Designing a Minibinder for a Helical Surface of Cmr5

A protein surface that mixes small side chains, exposed hydrocarbon and positive charge poses a problem of balance. A binder has to cover the nonpolar groups closely while leaving the charged ones access to water or to a partner. The site considered here is such a surface, formed by helices of the CRISPR type III-B/RAMP module-associated protein Cmr5 from Thomasclavelia. Nothing is measured in a laboratory: the structures and the effect of each mutation alike come from a prediction model.

The target sequence is: MNKKNVNAYITTAYDALKDSSMVENNKLTDNYKAQISAFGASIIMGNVKTAIAYFCKNKDKEVIMKVIYKTLKKGSDLKKITGADLFNDVVNETYSKDDVLEAAIAIKLAMNLFEDVEQNRVDE

The starting binder, a 90-residue helical protein, is: SSVRRRLKRFIRRQRNSDSRDLTRDFLNDFSRLLDDLEDEDLDEDDAELVAILRQAIRIFKSEIEELKGGDPEEVERVARRFIEKLLRWL

In silico complex, binder last:
């Protein structure tokens, strides 16, 4: 993990989160902190393509893939992108495993700028 | 960071271990190390590192559970592969 790259993504990650269904009224709408860390672990334990495909299979998790893609591709419109767009750009090597992982970490750090769901004090 | 370096050192020692039950010993010792790290005042980057490792352990445990009652040598191969994945990432 390159901390300089993570820091470069944080502002874009914050904006992507704020524009997504993951955040409403400046609050996280679900336990996304644990899910983004699980995605990072899935990349490490398997491979980035499989991890993306697994998350795209579940509509509740696909939003995480869309936010990652918007973090990586500055200027993209969250309403027009899908999890398949991230998958395709990884397959065509536009983004590497490290790019995806660093964006995911930036998103997790940016989540700390929003209020948690009040009962959500578990794994961060 | 010192946390990343401490984790690397620990995992390298486990890779070189002659443990008769590598999976059990690794899981116990690694979980203890993560508990100790979480008791320290970690910055957010190091805390996320520990959180990712906790999730990686859950995936590993799930893989081992699928092998329950199976070949002990396959269980050891999965455990050694997990150690290598961690070292490569860290």

The binder meets the target with its third and fourth helices. On helix 3, E44 hydrogen bonds to target N112, D45 and E48 form salt bridges with target K3 and K108, and I52, Q55, A56 and I59 lie along the target helix that runs from S37 to M45. On helix 4, F82 and K85 touch target M45, and W89 touches target I44 and L101. Each mutant is made from, and compared with, the leading design at that point, called the incumbent.

The first mutant carries D45Y, and computed binding goes up sharply. The aspartate reached only target K3. The tyrosine lies against target M1, K3, V6 and L109 and hydrogen bonds to N7, while binder D43 takes over the salt bridge to K3. The likely advantage is that a broad ring covers nonpolar surface that a small carboxylate left open, without the charge pairing being sacrificed. This mutant becomes the incumbent.

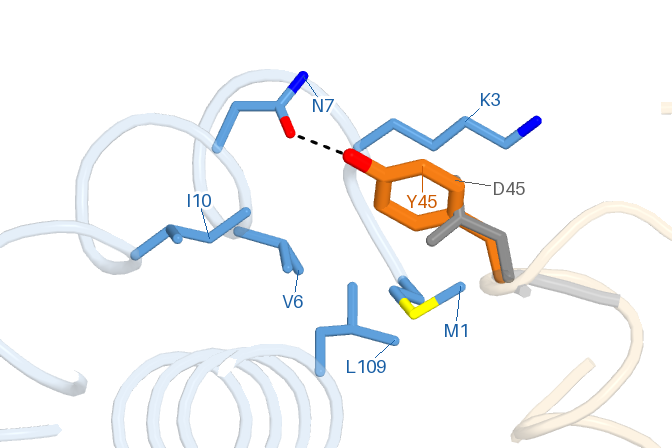
D45Y with target M1, K3, V6, N7, I10 and L109; in the close-ups the old side chain is gray, the new one orange and the target's residues blue. In every panel, a dashed line is a polar contact in that particular model; only those that persist from model to model count as bonds in the text.

Y45L leaves computed binding about where it was. Leucine keeps target K3 and V6 and adds I105, but gives up M1, L109 and the hydrogen bond to N7. This suggests that nonpolar bulk matters more here than the ring or its hydroxyl. The incumbent keeps its tyrosine.

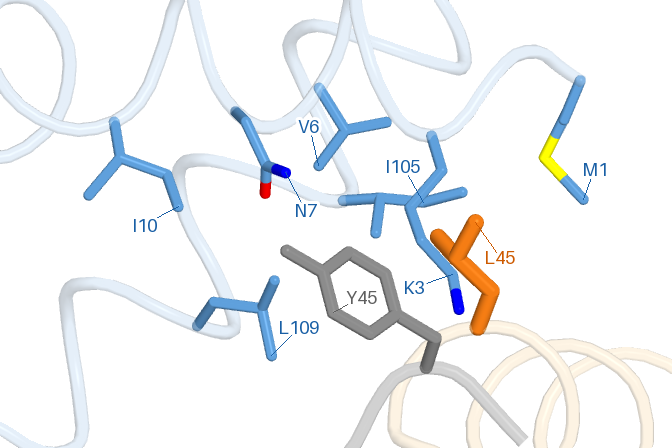
Y45L with target M1, K3, V6, N7, I105 and L109.

E48D is predicted to destabilize the complex severely. The glutamate hydrogen bonds to target S37, rests against I105 and K108, and pairs with the charge of K108. With aspartate, the model cannot place the binder reliably. Plausibly, removing a methylene group pulls the carboxylate away from its polar partners and leaves it beside nonpolar surface.

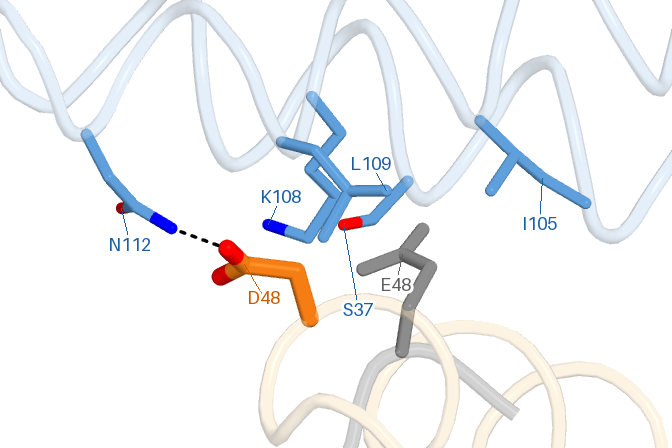
E48D with target S37, I105, K108, L109 and N112.

The combination of Q55G and E63V is disfavored by the calculation. Binder Q55 covered target S37 and A38, whereas glycine only grazes A41. Position 63 loses its faint contact with target M45, and binder I52 comes away from target S37 and A41. Glycine removes contact surface and tends to weaken helices, but the loss cannot be assigned to either mutation alone.

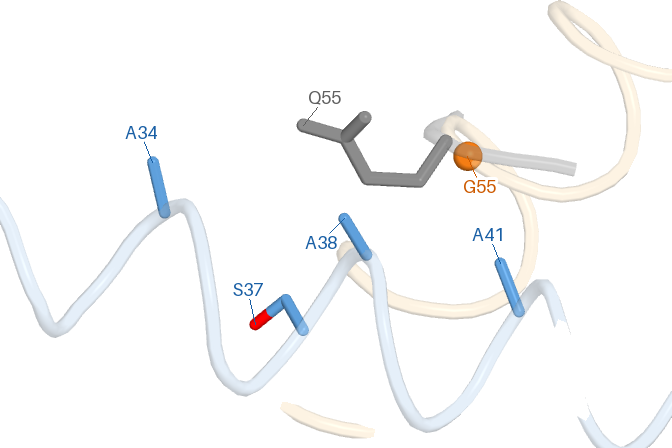
Q55G with target A34, S37, A38 and A41.

A56S is computed to be essentially neutral. Serine touches target M45 just as alanine does, so a small polar group appears tolerable at this point on helix 3. The incumbent stands.

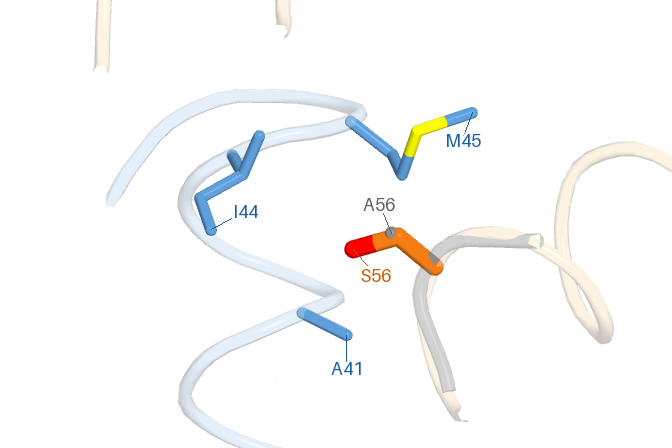
A56S with target A41, I44 and M45.

With E63L, computed binding goes down steeply. Both glutamate and leucine merely brush target M45, although elsewhere binder Y45 loses target M1 and binder I52 loses target A41. The contacts at position 63 itself do not explain so large an effect.

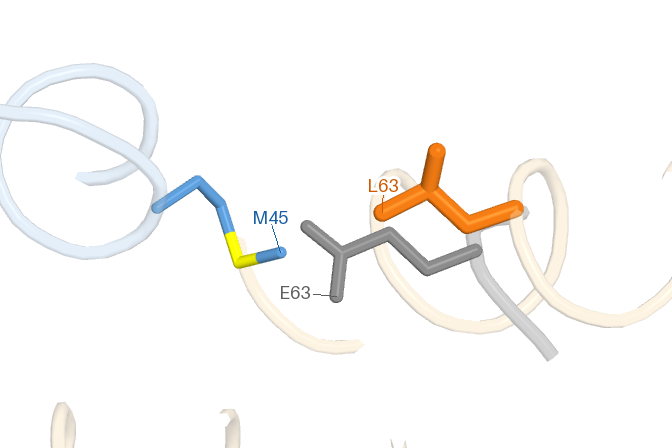
E63L with target M45.

A mutant combining E48D and F82A is far less likely to bind, by the model. No dependable arrangement of the complex emerges. The mutations disturb the contacts of binder E48 around target K108 and remove the ring that lay against target M45. Since E48D alone has a similar effect, the result says little about F82.

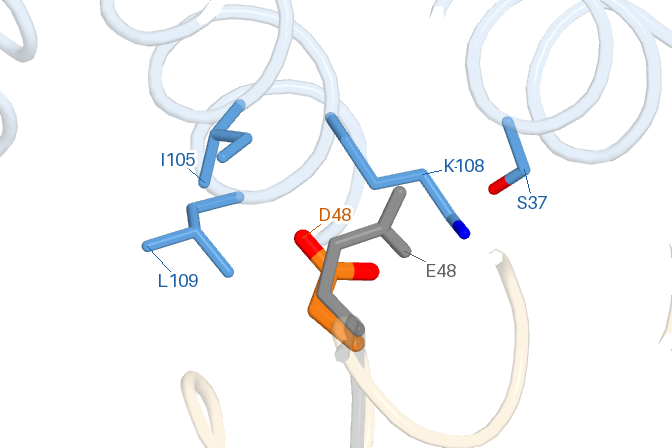
E48D with target S37, I105, K108 and L109, the mutant being laid onto the earlier design's pose.

E63R is computed to be strongly unfavorable. The glutamate skims target M45, and the arginine makes no lasting contact with the target. All three mutants that remove the acid at position 63 have fallen behind, which may point to a role for its charge or for interactions within the binder. The interface contacts offer no explanation.

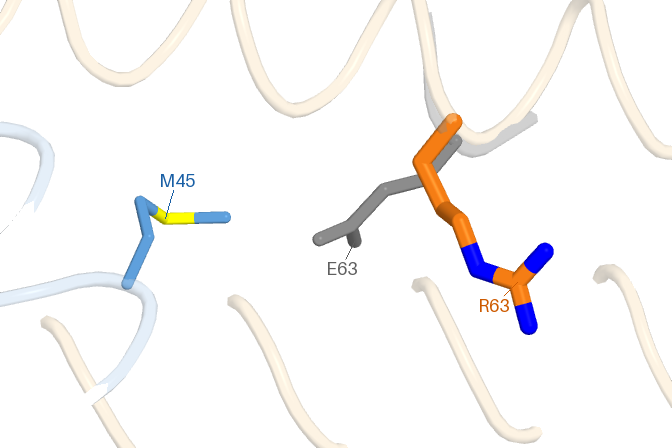
E63R with target M45.

For A56I, the calculation shows no real change. Isoleucine extends the contact from target M45 to A41 and I44, while binder Y45 loses target M1. Position 56 evidently has room for a larger group, but additional contacts do not necessarily improve the prediction. Alanine is retained.

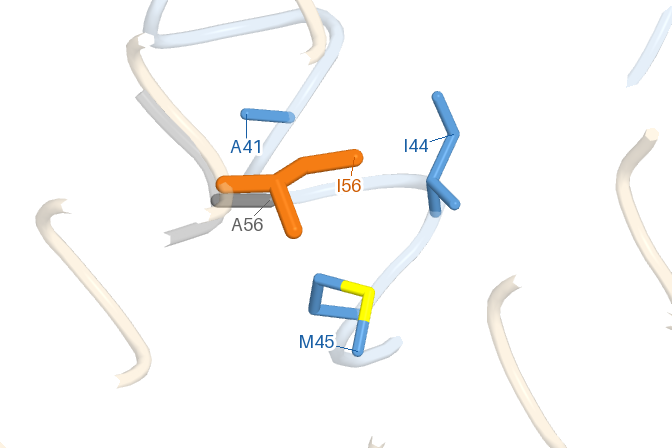
A56I with target A41, I44 and M45.

I59V is heavily disfavored by the calculation. Isoleucine spans target A41 and M45, but valine, one carbon smaller, reaches only M45. The neighbors shift as well: binder I52 exchanges target A41 and I105 for G40, A56 loses target M45, and W89 picks up target M1. An alanine on the target offers little side chain to meet, so the binder probably needs the full length of isoleucine to seat helix 3.

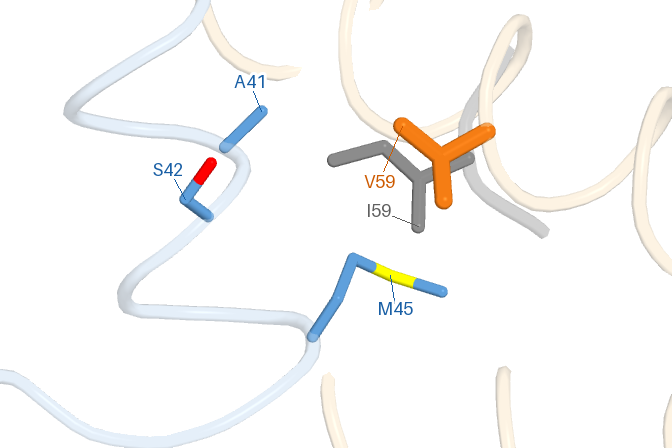
I59V with target A41, S42 and M45.

E44R makes binding much less likely, by the model. In the incumbent, E44 lies against target L109. Arginine does the same, but binder E48 loses its hydrogen bond to target S37. A reasonable inference is that a long, positive side chain is poorly suited to a region that includes target K3 and K108.

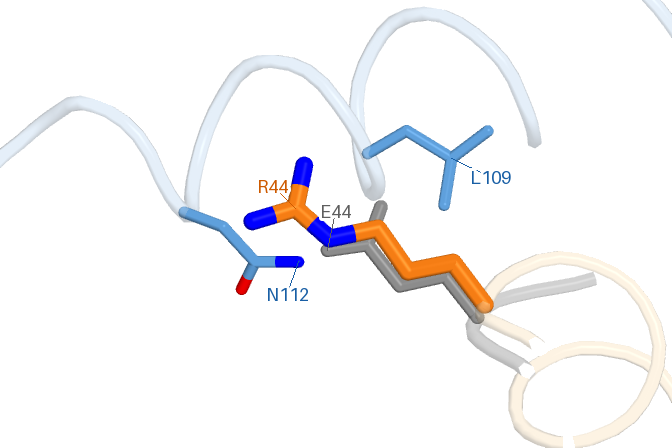
E44R with target L109 and N112.

A51N has no appreciable effect on computed binding. Alanine and asparagine both make only glancing contact with target S37 and K108, and binder Y45 loses target M1. Position 51 seems to lie at the rim of the interface, where a modest neutral group fits. The incumbent is unchanged.

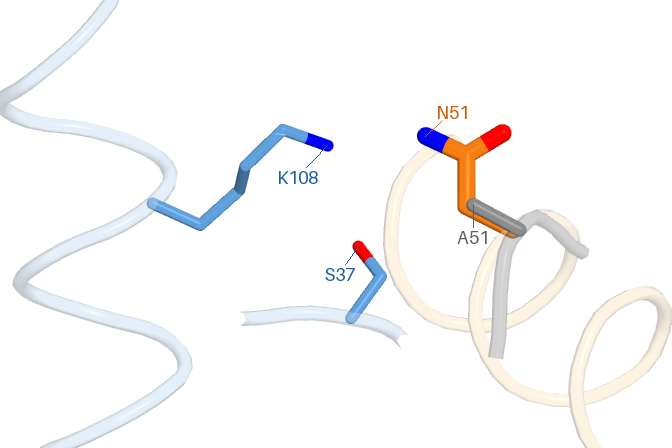
A51N with target S37 and K108.

I52F is predicted to destabilize the complex greatly. The isoleucine sits among target S37, A41 and I105, in the middle of the site. With phenylalanine the model finds no convincing placement for the binder, perhaps because the rigid ring is too large for this space and holds the helices apart.

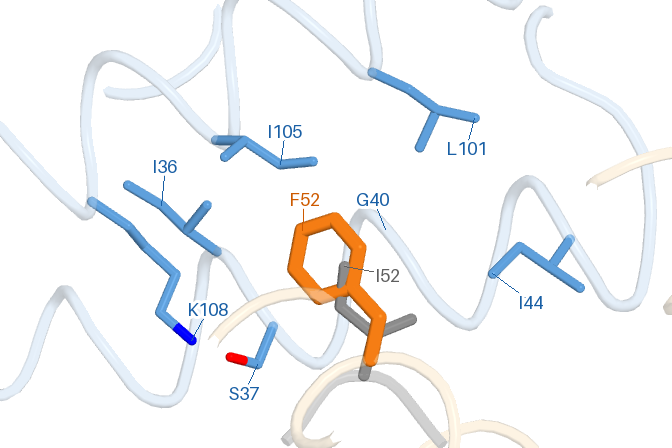
I52F with target S37, G40, I44, L101, I105 and K108.

E44D is computed to be favorable. Aspartate touches target L109 as glutamate did, so the contacts do not account for the gain. Together with the arginine result, it suggests that a short, negative side chain suits this position. This mutant, carrying D45Y and E44D, becomes the incumbent.

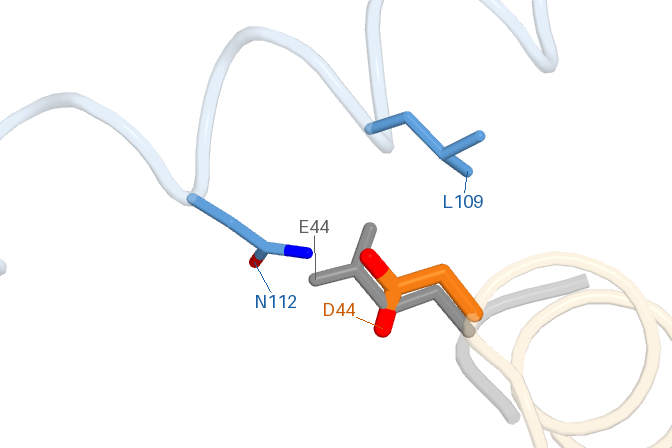
E44D with target L109 and N112.

Y45A sends computed binding far down. In the current incumbent, the tyrosine covers target K3 and V6, whereas alanine reaches only K3. A new salt bridge from binder D46 to target K3 does not make up the difference. Tyrosine and leucine both outperform the small residues they are compared with here, which supports the idea that this patch needs a large side chain to cover it.

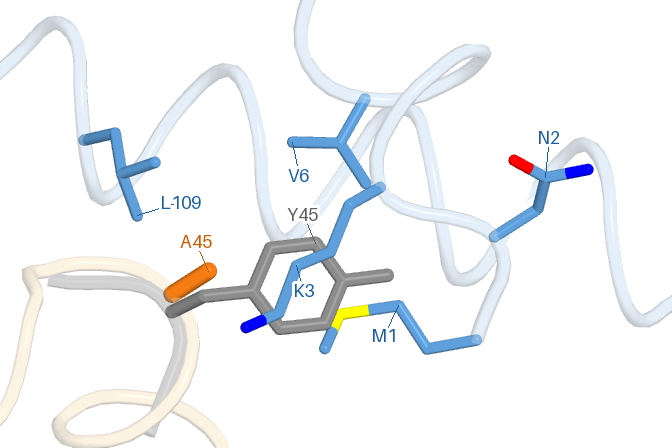
Y45A with target M1, K3, V6 and L109.

The pair D43Y and A51E is computed to be highly unfavorable. Tyrosine at loop position 43 gives up the salt bridge to target K3 and finds no stable contact in return. E51 forms a salt bridge with target K108, but binder E48 loses target S37 and I105 and moves against L109, while binder Y45 gains target I105. The two neighboring glutamates may compete for one lysine, although the effects of the two mutations cannot be separated.

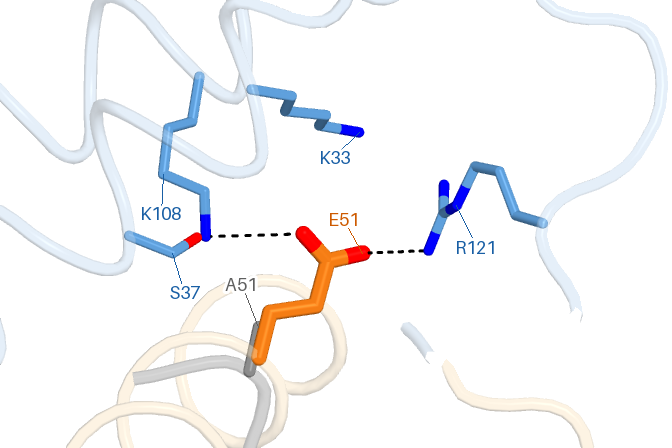
A51E with target K33, S37, K108 and R121.

Together, E48V and L90V are predicted to stabilize the complex. Valine 48 gives up the hydrogen bond to target S37 and the salt bridge to K108, and lies against I105, K108 and L109. Position 90 has no persistent target contact before or after. Elsewhere, binder I59, L86 and W89 gain target S42, M45 and L101, respectively, and the salt bridge from binder D43 to target K3 disappears.

The contacts point toward V48, but neither mutation is tested alone. The salt bridge to target K108 is evidently dispensable, and the earlier difficulty with aspartate probably reflects a badly placed charge more than shortness itself. Both mutations pass into the new incumbent.

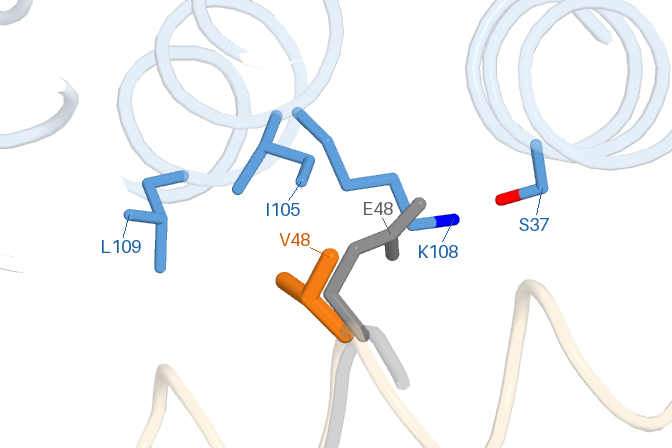
E48V with target S37, I105, K108 and L109.

With E73A and W89F, computed binding holds roughly steady. Position 73 stays clear of the target, and phenylalanine covers target I44 and L101 as tryptophan does, though binder Y45 loses target M1. The smaller aromatic ring appears sufficient. Neither mutation is carried forward.

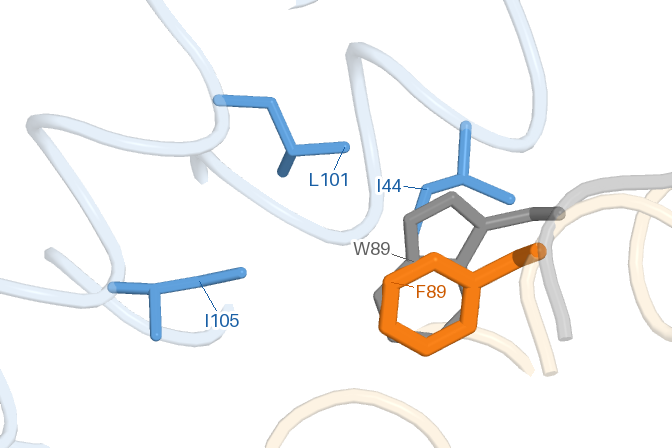
W89F with target I44, L101 and I105.

Q55H combined with I59V is strongly disfavored by the calculation. Histidine keeps target S37 and A38 and adds A34, but valine loses A41 and S42 and retains only M45. Binder I52 also loses target A41, and L86 loses target M45. Because I59V caused a large drop by itself in an earlier background, it could account for this one, leaving the effect of histidine unresolved.

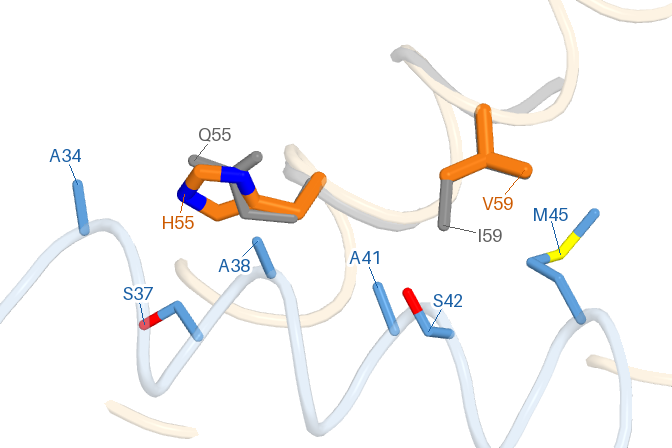
Q55H and I59V with target A34, S37, A38, A41, S42 and M45.

The best design overall therefore carries E44D, D45Y, E48V and L90V. Its interface is modelled with confidence, and its predicted binding is far better than that of the starting design.

Its sequence is: SSVRRRLKRFIRRQRNSDSRDLTRDFLNDFSRLLDDLEDEDLDDYDAVLVAILRQAIRIFKSEIEELKGGDPEEVERVARRFIEKLLRWV

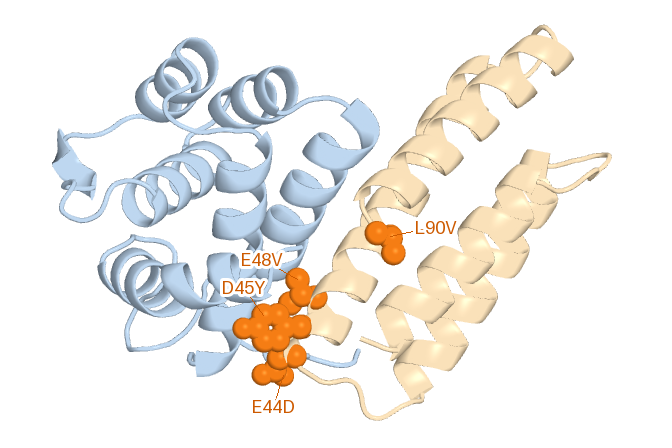
The final complex, with the target in pale blue, the binder in pale orange and the side chains that differ from the start as orange spheres.

For this target, the predictions favor a closely fitted, largely nonpolar face on binder helix 3. Position 45 needs a large side chain, tyrosine or leucine, over target K3 and V6. Position 48 accommodates valine against target I105, K108 and L109. Isoleucines at 52 and 59 fit on either side of target A41, and Q55 covers target S37 and A38. On helix 4, F82, K85 and L86 surround target M45, with K85 hydrogen bonding to its backbone, although their individual contributions are untested. Either tryptophan or phenylalanine at 89 covers target I44 and L101.

At the margins, the predictions favor aspartate at 44 and glutamate at 63, and allow some latitude at 51 and 56. They argue against a small residue at 45, aspartate at 48, phenylalanine at 52, valine at 59, arginine at 44, and leucine or arginine at 63. A new salt bridge to one of the target's lysines is no assurance of better predicted binding, particularly when close nonpolar contact is lost along the way.